# Mutating a minibinder against a Saprospira Nudix domain

The target was a Nudix hydrolase domain-containing protein from Saprospira, and the binder was a helical miniprotein of 75 residues.

Target sequence: MTSFHLGVGAIICSSDQQLFFVQQKDETYPLPQWRLALSVWGGAVEAEDESPEIALYRELQEELRWQPEQPPIFIGQFKIKSVQEFELCLFKIILPKEELEQLAQQPVYEGYGRLLDAESLQKYSWVWDLGTVIYQEIIEKGPKG

Starting binder: QKYKKYNLKKRDLMALIIDLAKEALKYTEDSREEMKDLIQILIENKYYKEVYKEAKKEQGEERFKRLDELIEEFQ

Predicted starting complex, target first:
């Protein structure tokens, strides 16, 4: 099953990257090392998915009951070296600030939805040690990246 | 059960399975309730059989013999 080794994830943010909408795992998450850790919206690519972008839309519908009107921006495919190794197709979804704030007021399927600035993103641990990739590819590169 | 029920994504479920295989080797009666709760989260996940099969394929079936015994005991 090659889908276990490929995942998709999206950072949802404002165009000036002052606000980021991310998932936070709750206090009772079954994996104790990731309680209160941040995550991107996404999951494993499944055999039925025709592309990583299709997998991302499926995951967004499940987690947020929502899909962007503008296509997600593909950032790249990165090898994640954490407690396990896998490939991540990382996307950025840009929303006007008001739409982002409205999205963030809606219930999320699991954990908490969080609106955070870039500095705050760095104060939390991340599932799968994703913090490094998020910083390097999204935050450090800025709105272009 | 005292733990919140979760529908873990496939990758997180794989991580849980690998962690549980390690914890099964160290299992004592003192950890019975926690182990039982975590095993329940595992076996109730819709991806359980698929992901457990993949874990055994990647890591080797011998690594999971103790976890198999506990799963059978707690069902």

All structures and binding effects described here were computed, not measured.

The starting binder laid its N-terminal loop across the target, with K4, Y6 and L8 along the target loop from D26 to P30, and K9 paired with the target's acidic E59, E62 and E63. In binder helix 1, R11 lay against target F4, F86 and W128, while D12 formed a salt bridge with target K25. Helix 2 touched target P30, and helix 3 reached target F4, H5 and E46.

Each mutant was compared with the reference, meaning the best design up to that point.

## M14->I and E44->D

The predicted interaction with the target benefited from M14->I and E44->D. In helix 1, methionine had packed against target F4 and Q84, whereas isoleucine only grazed Q84. Position 44, in helix 2, had no lasting contact in either form. Binder K9 gained a hydrogen bond to the backbone of target G42 but lost its salt bridge to E62. These contacts did not explain the gain. Both mutations entered the reference.

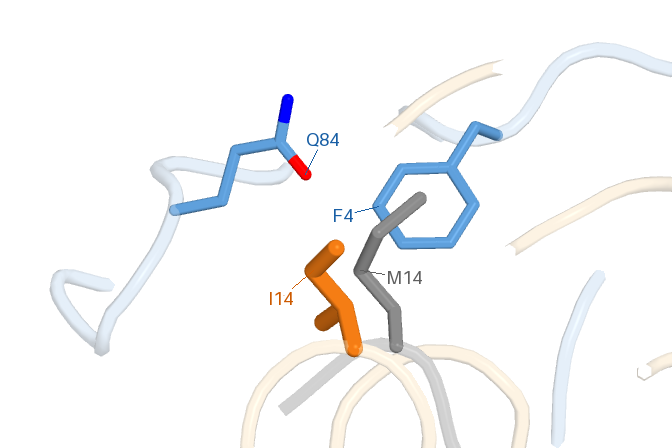
M14->I beside target F4 and Q84, with the old side chain in gray, the new one in orange and target residues in blue. The close-ups each come from a single predicted structure, whose polar contacts are dashed; the discussion ignores those that don't recur across predictions.

## D19->N

For D19->N, the computed verdict was an improved binder. This helix 1 aspartate had only brushed target L31 and Q33, but asparagine packed against L31, and binder K9 recovered its salt bridge to target E62. A neutral amide is plausibly easier to place beside a leucine than a charged carboxylate. The mutation was kept.

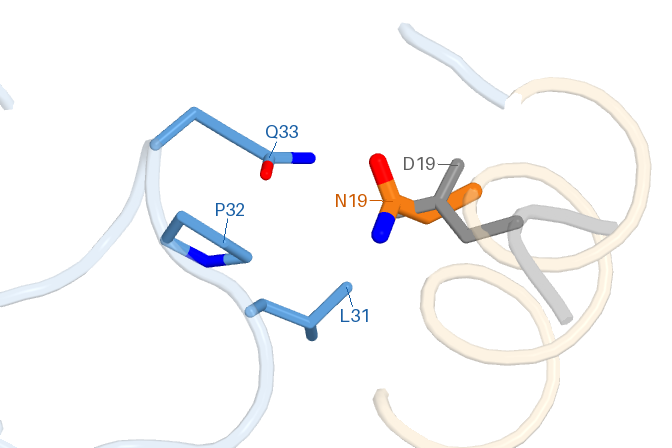
D19->N with target L31, P32 and Q33.

## I14->M, K26->N and E54->Q

Following I14->M, K26->N and E54->Q, the modelled complex was more stable. The restored methionine traded isoleucine's contacts with target H5 and Q84 for packing on F4. In helix 3, Q54 also packed on that ring, which glutamate had only skimmed. Position 26 stayed clear of the target. Better coverage of F4 may have helped, though no mutation was tested alone. All three were carried forward.

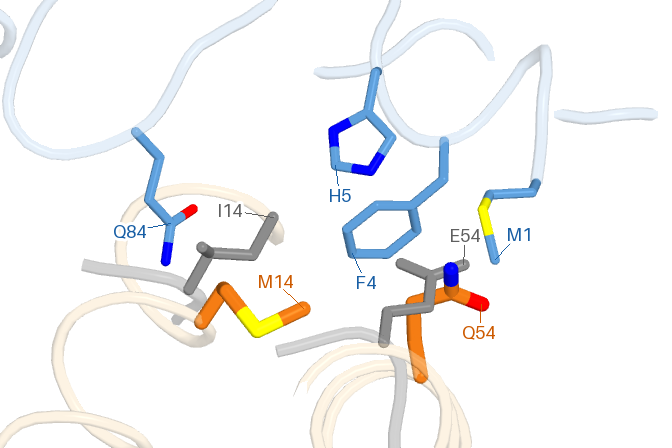
I14->M and E54->Q with target M1, F4, H5 and Q84.

## M14->W and E58->Y

Here M14->W and E58->Y lowered predicted binding sharply. Tryptophan still packed on target F4 and added a hydrogen bond to Q84, but tyrosine gave up the hydrogen bond from binder E58, in helix 3, to target H5. Either the added bulk or the lost bond could have been responsible, and the reference stayed as it was.

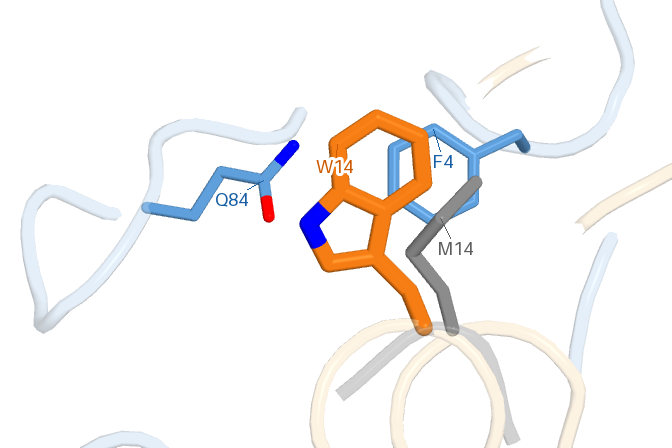
M14->W with target F4 and Q84.

## L8->Q

The modelled interaction suffered greatly with L8->Q. This loop leucine had packed against target Y29 and P30, and with glutamine the binder could not be placed reliably. Those two rings probably need a nonpolar partner. Leucine was retained.

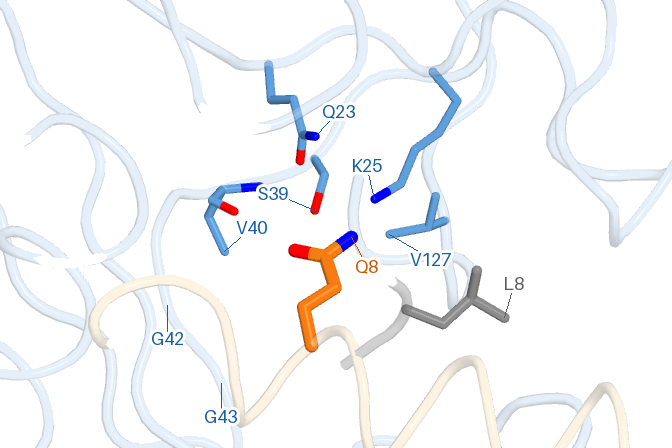
L8->Q, with the mutant laid onto the earlier pose, among target Q23, K25, S39, V40, G42, G43 and V127.

## Y6->T and Q54->M

The prediction for Y6->T with Q54->M was a badly impaired binder. Tyrosine had hydrogen-bonded to target D26 and T28 and packed against Y29, P30 and E110. Threonine kept none of this, M54 left target F4, and the binder shifted. Losing the ring seemed the likelier cause, although this pair could not establish it. Neither mutation was kept.

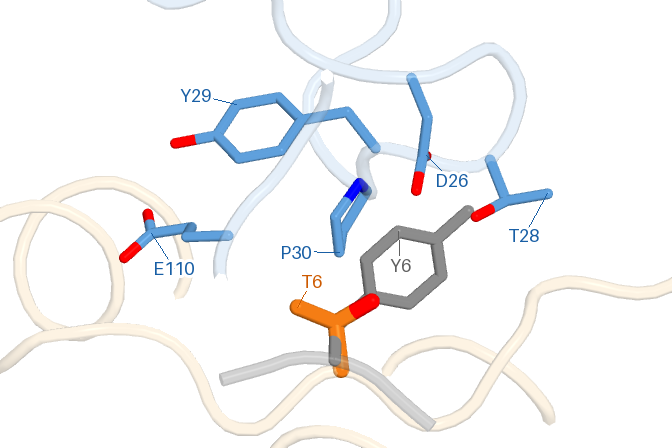
Y6->T with target D26, T28, Y29, P30 and E110.

## N7->D

After N7->D, the complex was predicted to be much less stable. The loop asparagine had packed on target Y109 and made a backbone hydrogen bond to E110, whereas aspartate hardly reached E110. Repulsion between the two carboxylates was a reasonable explanation. Asparagine stayed.

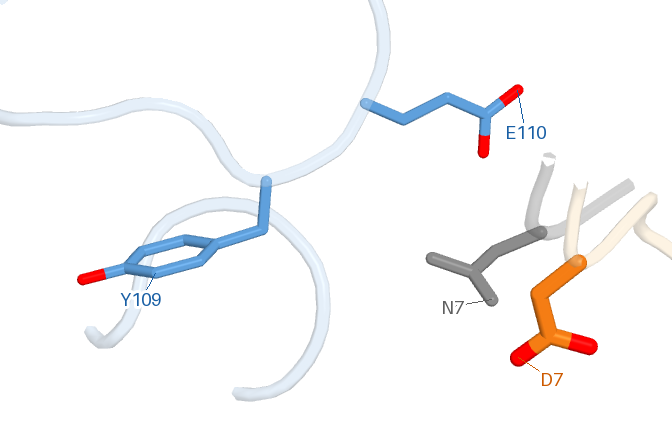
N7->D with target Y109 and E110.

## E50->H

E50->H strongly reduced computed binding. The helix 3 glutamate had sat near the like charge of target E46, and histidine made no steady contact. Removing a repulsion would normally help, so the local chemistry did not explain the result. Farther away, binder Y6 lost packing on target E110, and K9 on E63 and Y109. The mutant was dropped.

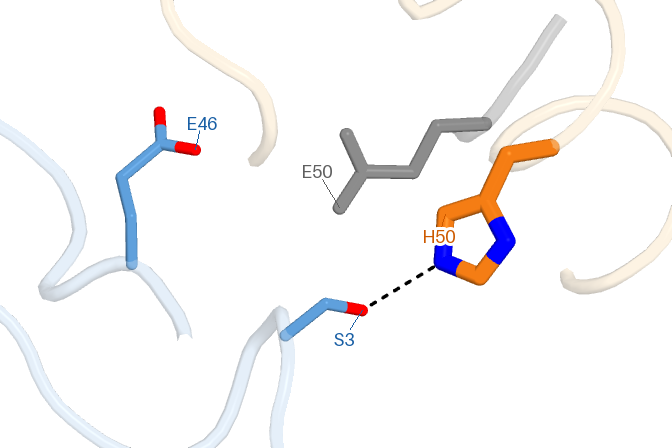
E50->H with target S3 and E46.

## K10->R, R11->F and Q54->E

With K10->R, R11->F and Q54->E, the predicted interaction suffered heavily. R10 preserved the salt bridge to target E46, and E54 still packed on F4. F11 spread over target F4, L6, G7, A44, F86 and W128 but lacked arginine's hydrogen bond to the F4 backbone. Wider packing may have been a poor substitute for that polar contact, though the mutations were not separated. The reference was unchanged.

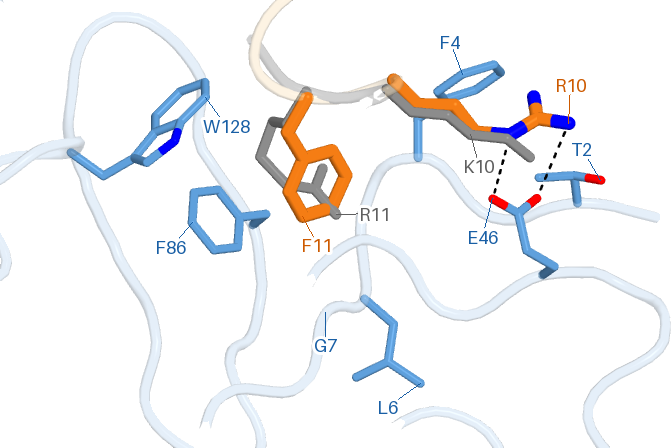
R11->F and K10->R with target T2, F4, L6, G7, E46, F86 and W128.

## R11->N

R11->N alone gave a far weaker binder in the model. Arginine had reached the backbone of target F4 while packing against H5, F86 and W128, but asparagine touched only W128. The site appeared to need length as well as a polar tip, and arginine remained.

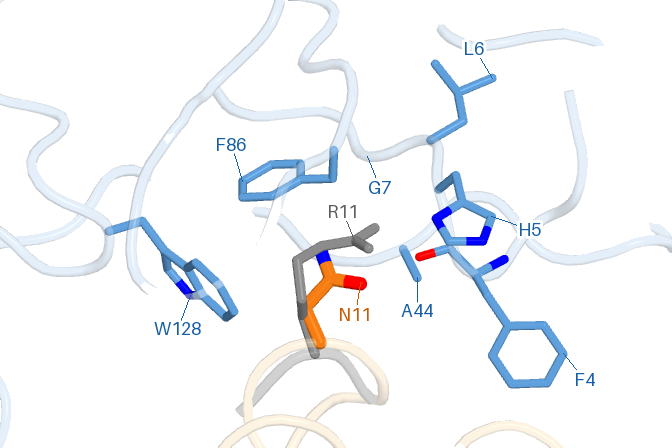
R11->N with target F4, H5, L6, G7, A44, F86 and W128.

## L8->V, K9->H and R11->Y

Following L8->V, K9->H and R11->Y, the modelled complex was far less stable. Valine held target P30 but not Y29. Histidine abandoned lysine's salt bridges to target E59, E62 and E63, packing on G43 and W128 instead. Tyrosine hydrogen-bonded to the backbone of target L6 rather than F4, and the pose moved. Losing a positive charge at the acidic patch was probably one cost among several. None was adopted.

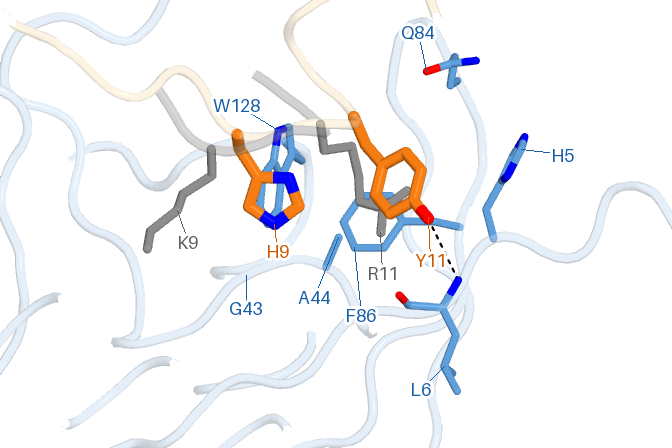
R11->Y and K9->H with target H5, L6, G43, A44, Q84, F86 and W128.

## Y6->W

Here Y6->W cut predicted binding severely. Tryptophan still hydrogen-bonded to target D26 and T28 and extended its packing to K25 and G111, but tyrosine's bonds to the T28 and Y29 backbone disappeared. This suggested that the placement of the hydroxyl mattered more than a larger ring. Tyrosine stayed.

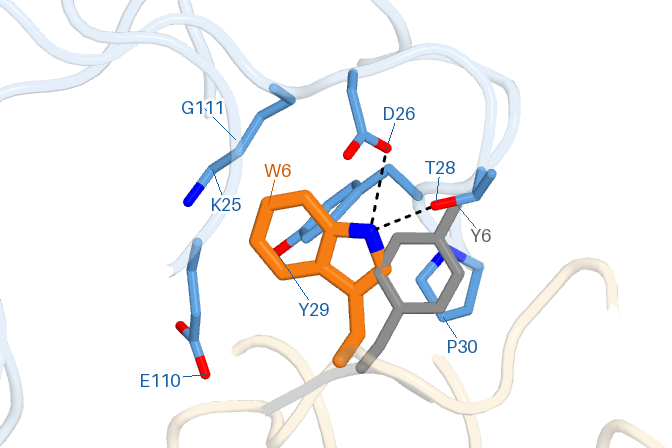
Y6->W with target K25, D26, T28, Y29, P30, E110 and G111.

## K4->T and V51->E

The computed interaction deteriorated greatly with K4->T and V51->E, and no dependable pose emerged. Threonine could not replace lysine's salt bridge to target D26, and glutamate put a charge where valine, in helix 3, had packed on target F4. Either might have been enough, and both were discarded.

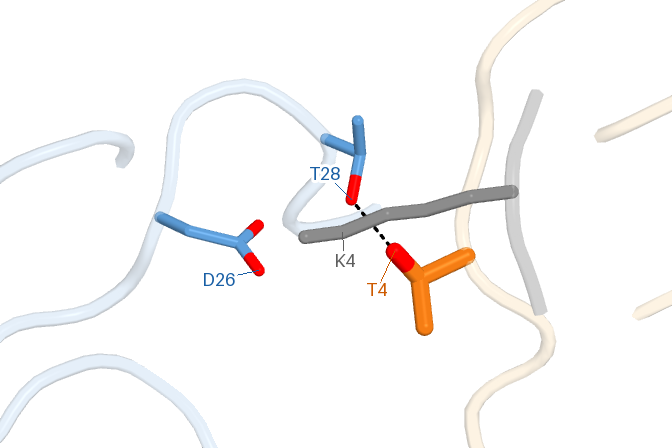
K4->T with target D26 and T28.

## Y6->S

For Y6->S, the predicted verdict was a much poorer binder. Serine lost all of tyrosine's contacts with the target loop around T28 and with E110. Together with the threonine and tryptophan mutants, this implied that neither a hydroxyl nor an aromatic ring sufficed on its own. The reference stood.

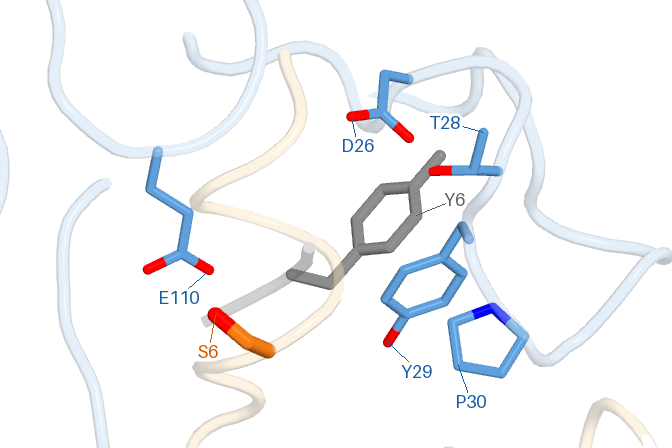
Y6->S with target D26, T28, Y29, P30 and E110.

## K4->S, K9->Y and D12->W

After K4->S, K9->Y and D12->W, predicted stability fell steeply and the binder's placement became uncertain. The lysines had paired with target D26 and the acidic patch, while D12 had paired with target K25 and hydrogen-bonded to Y29 and W128. Removing these complementary charges together probably undid the interface, with individual shares unknown. The mutant was set aside.

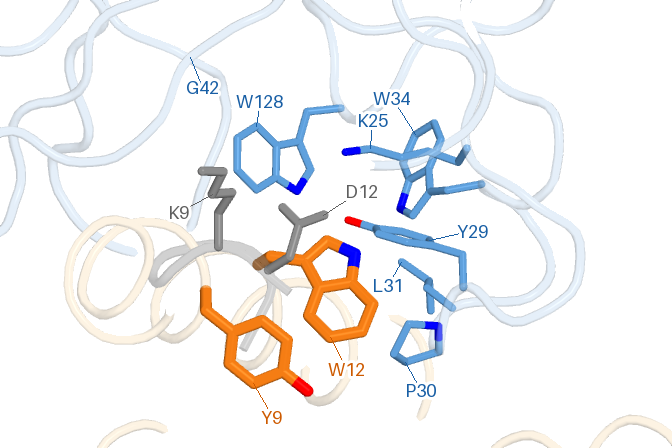
D12->W and K9->Y with target K25, Y29, P30, L31, W34, G42 and W128.

## K4->Y, I18->V and K46->P

K4->Y, I18->V and K46->P lowered modelled binding by a wide margin. Y4 lost the salt bridge to target D26 and only grazed E110, and neighbouring Y6 also let go of D26. Proline, in the loop before helix 3, removed a salt bridge to target E62. Position 18 brushed target Q84 in both forms. The lost charge pairs were the likeliest causes, and nothing was carried forward.

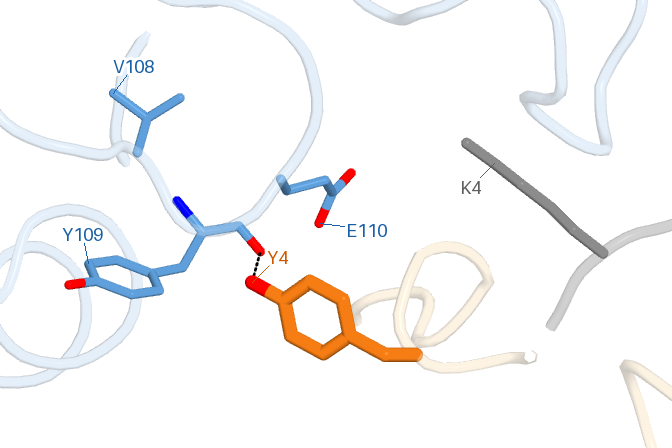
K4->Y, with the old binder laid onto the new pose, near target V108, Y109 and E110.

## Y47->T

The predicted interaction was essentially unaffected by Y47->T. This helix 3 tyrosine had hydrogen-bonded to target E46, and threonine made no lasting contact. The bond seemed dispensable, perhaps because binder K10 also engaged E46. With no clear gain, the reference kept tyrosine.

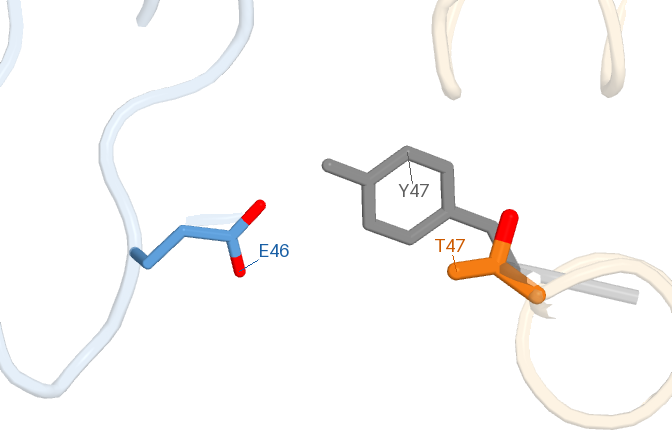
Y47->T with target E46.

## K10->R and K57->M

K10->R with K57->M yielded a greatly impaired binder by prediction. Arginine packed on target A44 and E46 but lost the salt bridge, and adjacent R11 lost its bond to the target F4 backbone. Position 57 was out of contact throughout. The larger side chain may have disturbed the start of helix 1, although R10 had kept that bridge in an earlier mutant. Both lysines stayed.

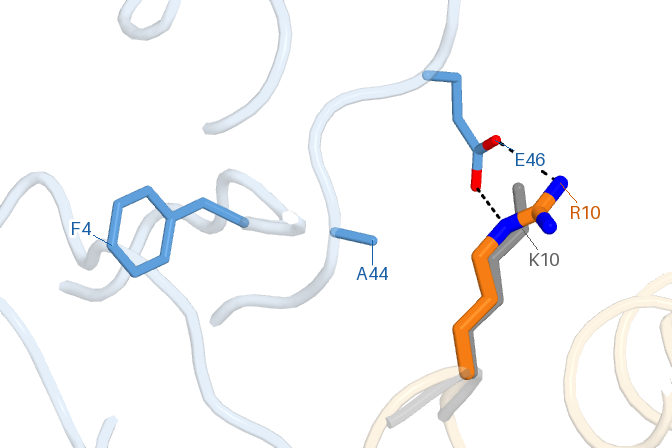
K10->R with target F4, A44 and E46.

## Y3->N and L38->M

Following Y3->N and L38->M, the computed complex was much less stable. The loop tyrosine had only skimmed target T28 and R35, and asparagine made no steady contact. In helix 2, methionine packed on target P30 as leucine had. These small changes did not account for the drop, though binder Y6, K9 and K10 each lost some packing. Neither mutation was retained.

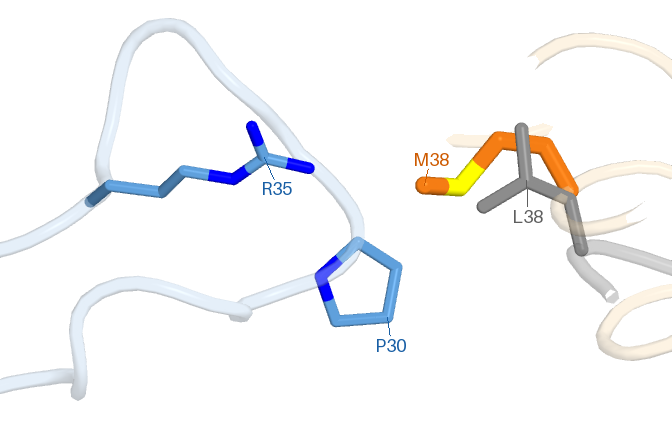
L38->M with target P30 and R35.

## The resulting design

The best design was the reference established by I14->M, K26->N and E54->Q. It differed from the start by D19->N, K26->N, E44->D and E54->Q, and was predicted to bind far better, with a confidently modelled interface.

Final binder: QKYKKYNLKKRDLMALIINLAKEALNYTEDSREEMKDLIQILIDNKYYKEVYKQAKKEQGEERFKRLDELIEEFQ

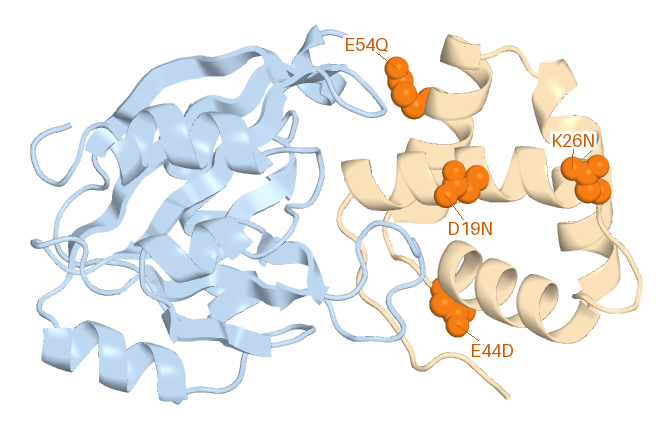
The whole final complex, with the target in pale blue, the binder in pale orange and side chains that differ from the start as orange spheres.

## What this target wants from a binder

The predictions favored an interface carried by the binder's N-terminal loop and the start of helix 1. Single mutations supported tyrosine at position 6 for the target loop around T28, neutral asparagine at 7 beside target E110, and nonpolar leucine at 8 against target Y29 and P30. They also supported a long arginine at 11, reaching the target F4 backbone, and asparagine over aspartate at 19, near target L31.

Less directly, combined mutations pointed to complementary charges: binder K4 for target D26, K9 for the acidic E59, E62 and E63, K10 for E46, and D12 for K25. Uncharged M14, V51 and Q54 covered target F4 in the best design, while the hydrogen bond from binder Y47 appeared optional.

The predictions argued against shortening the loop's key side chains, removing its positive charges or placing an acid at position 7. They also discouraged trading specific hydrogen bonds for bulk, since larger aromatic contact surfaces at positions 6, 11 and 14 all appeared in mutants expected to bind far less well.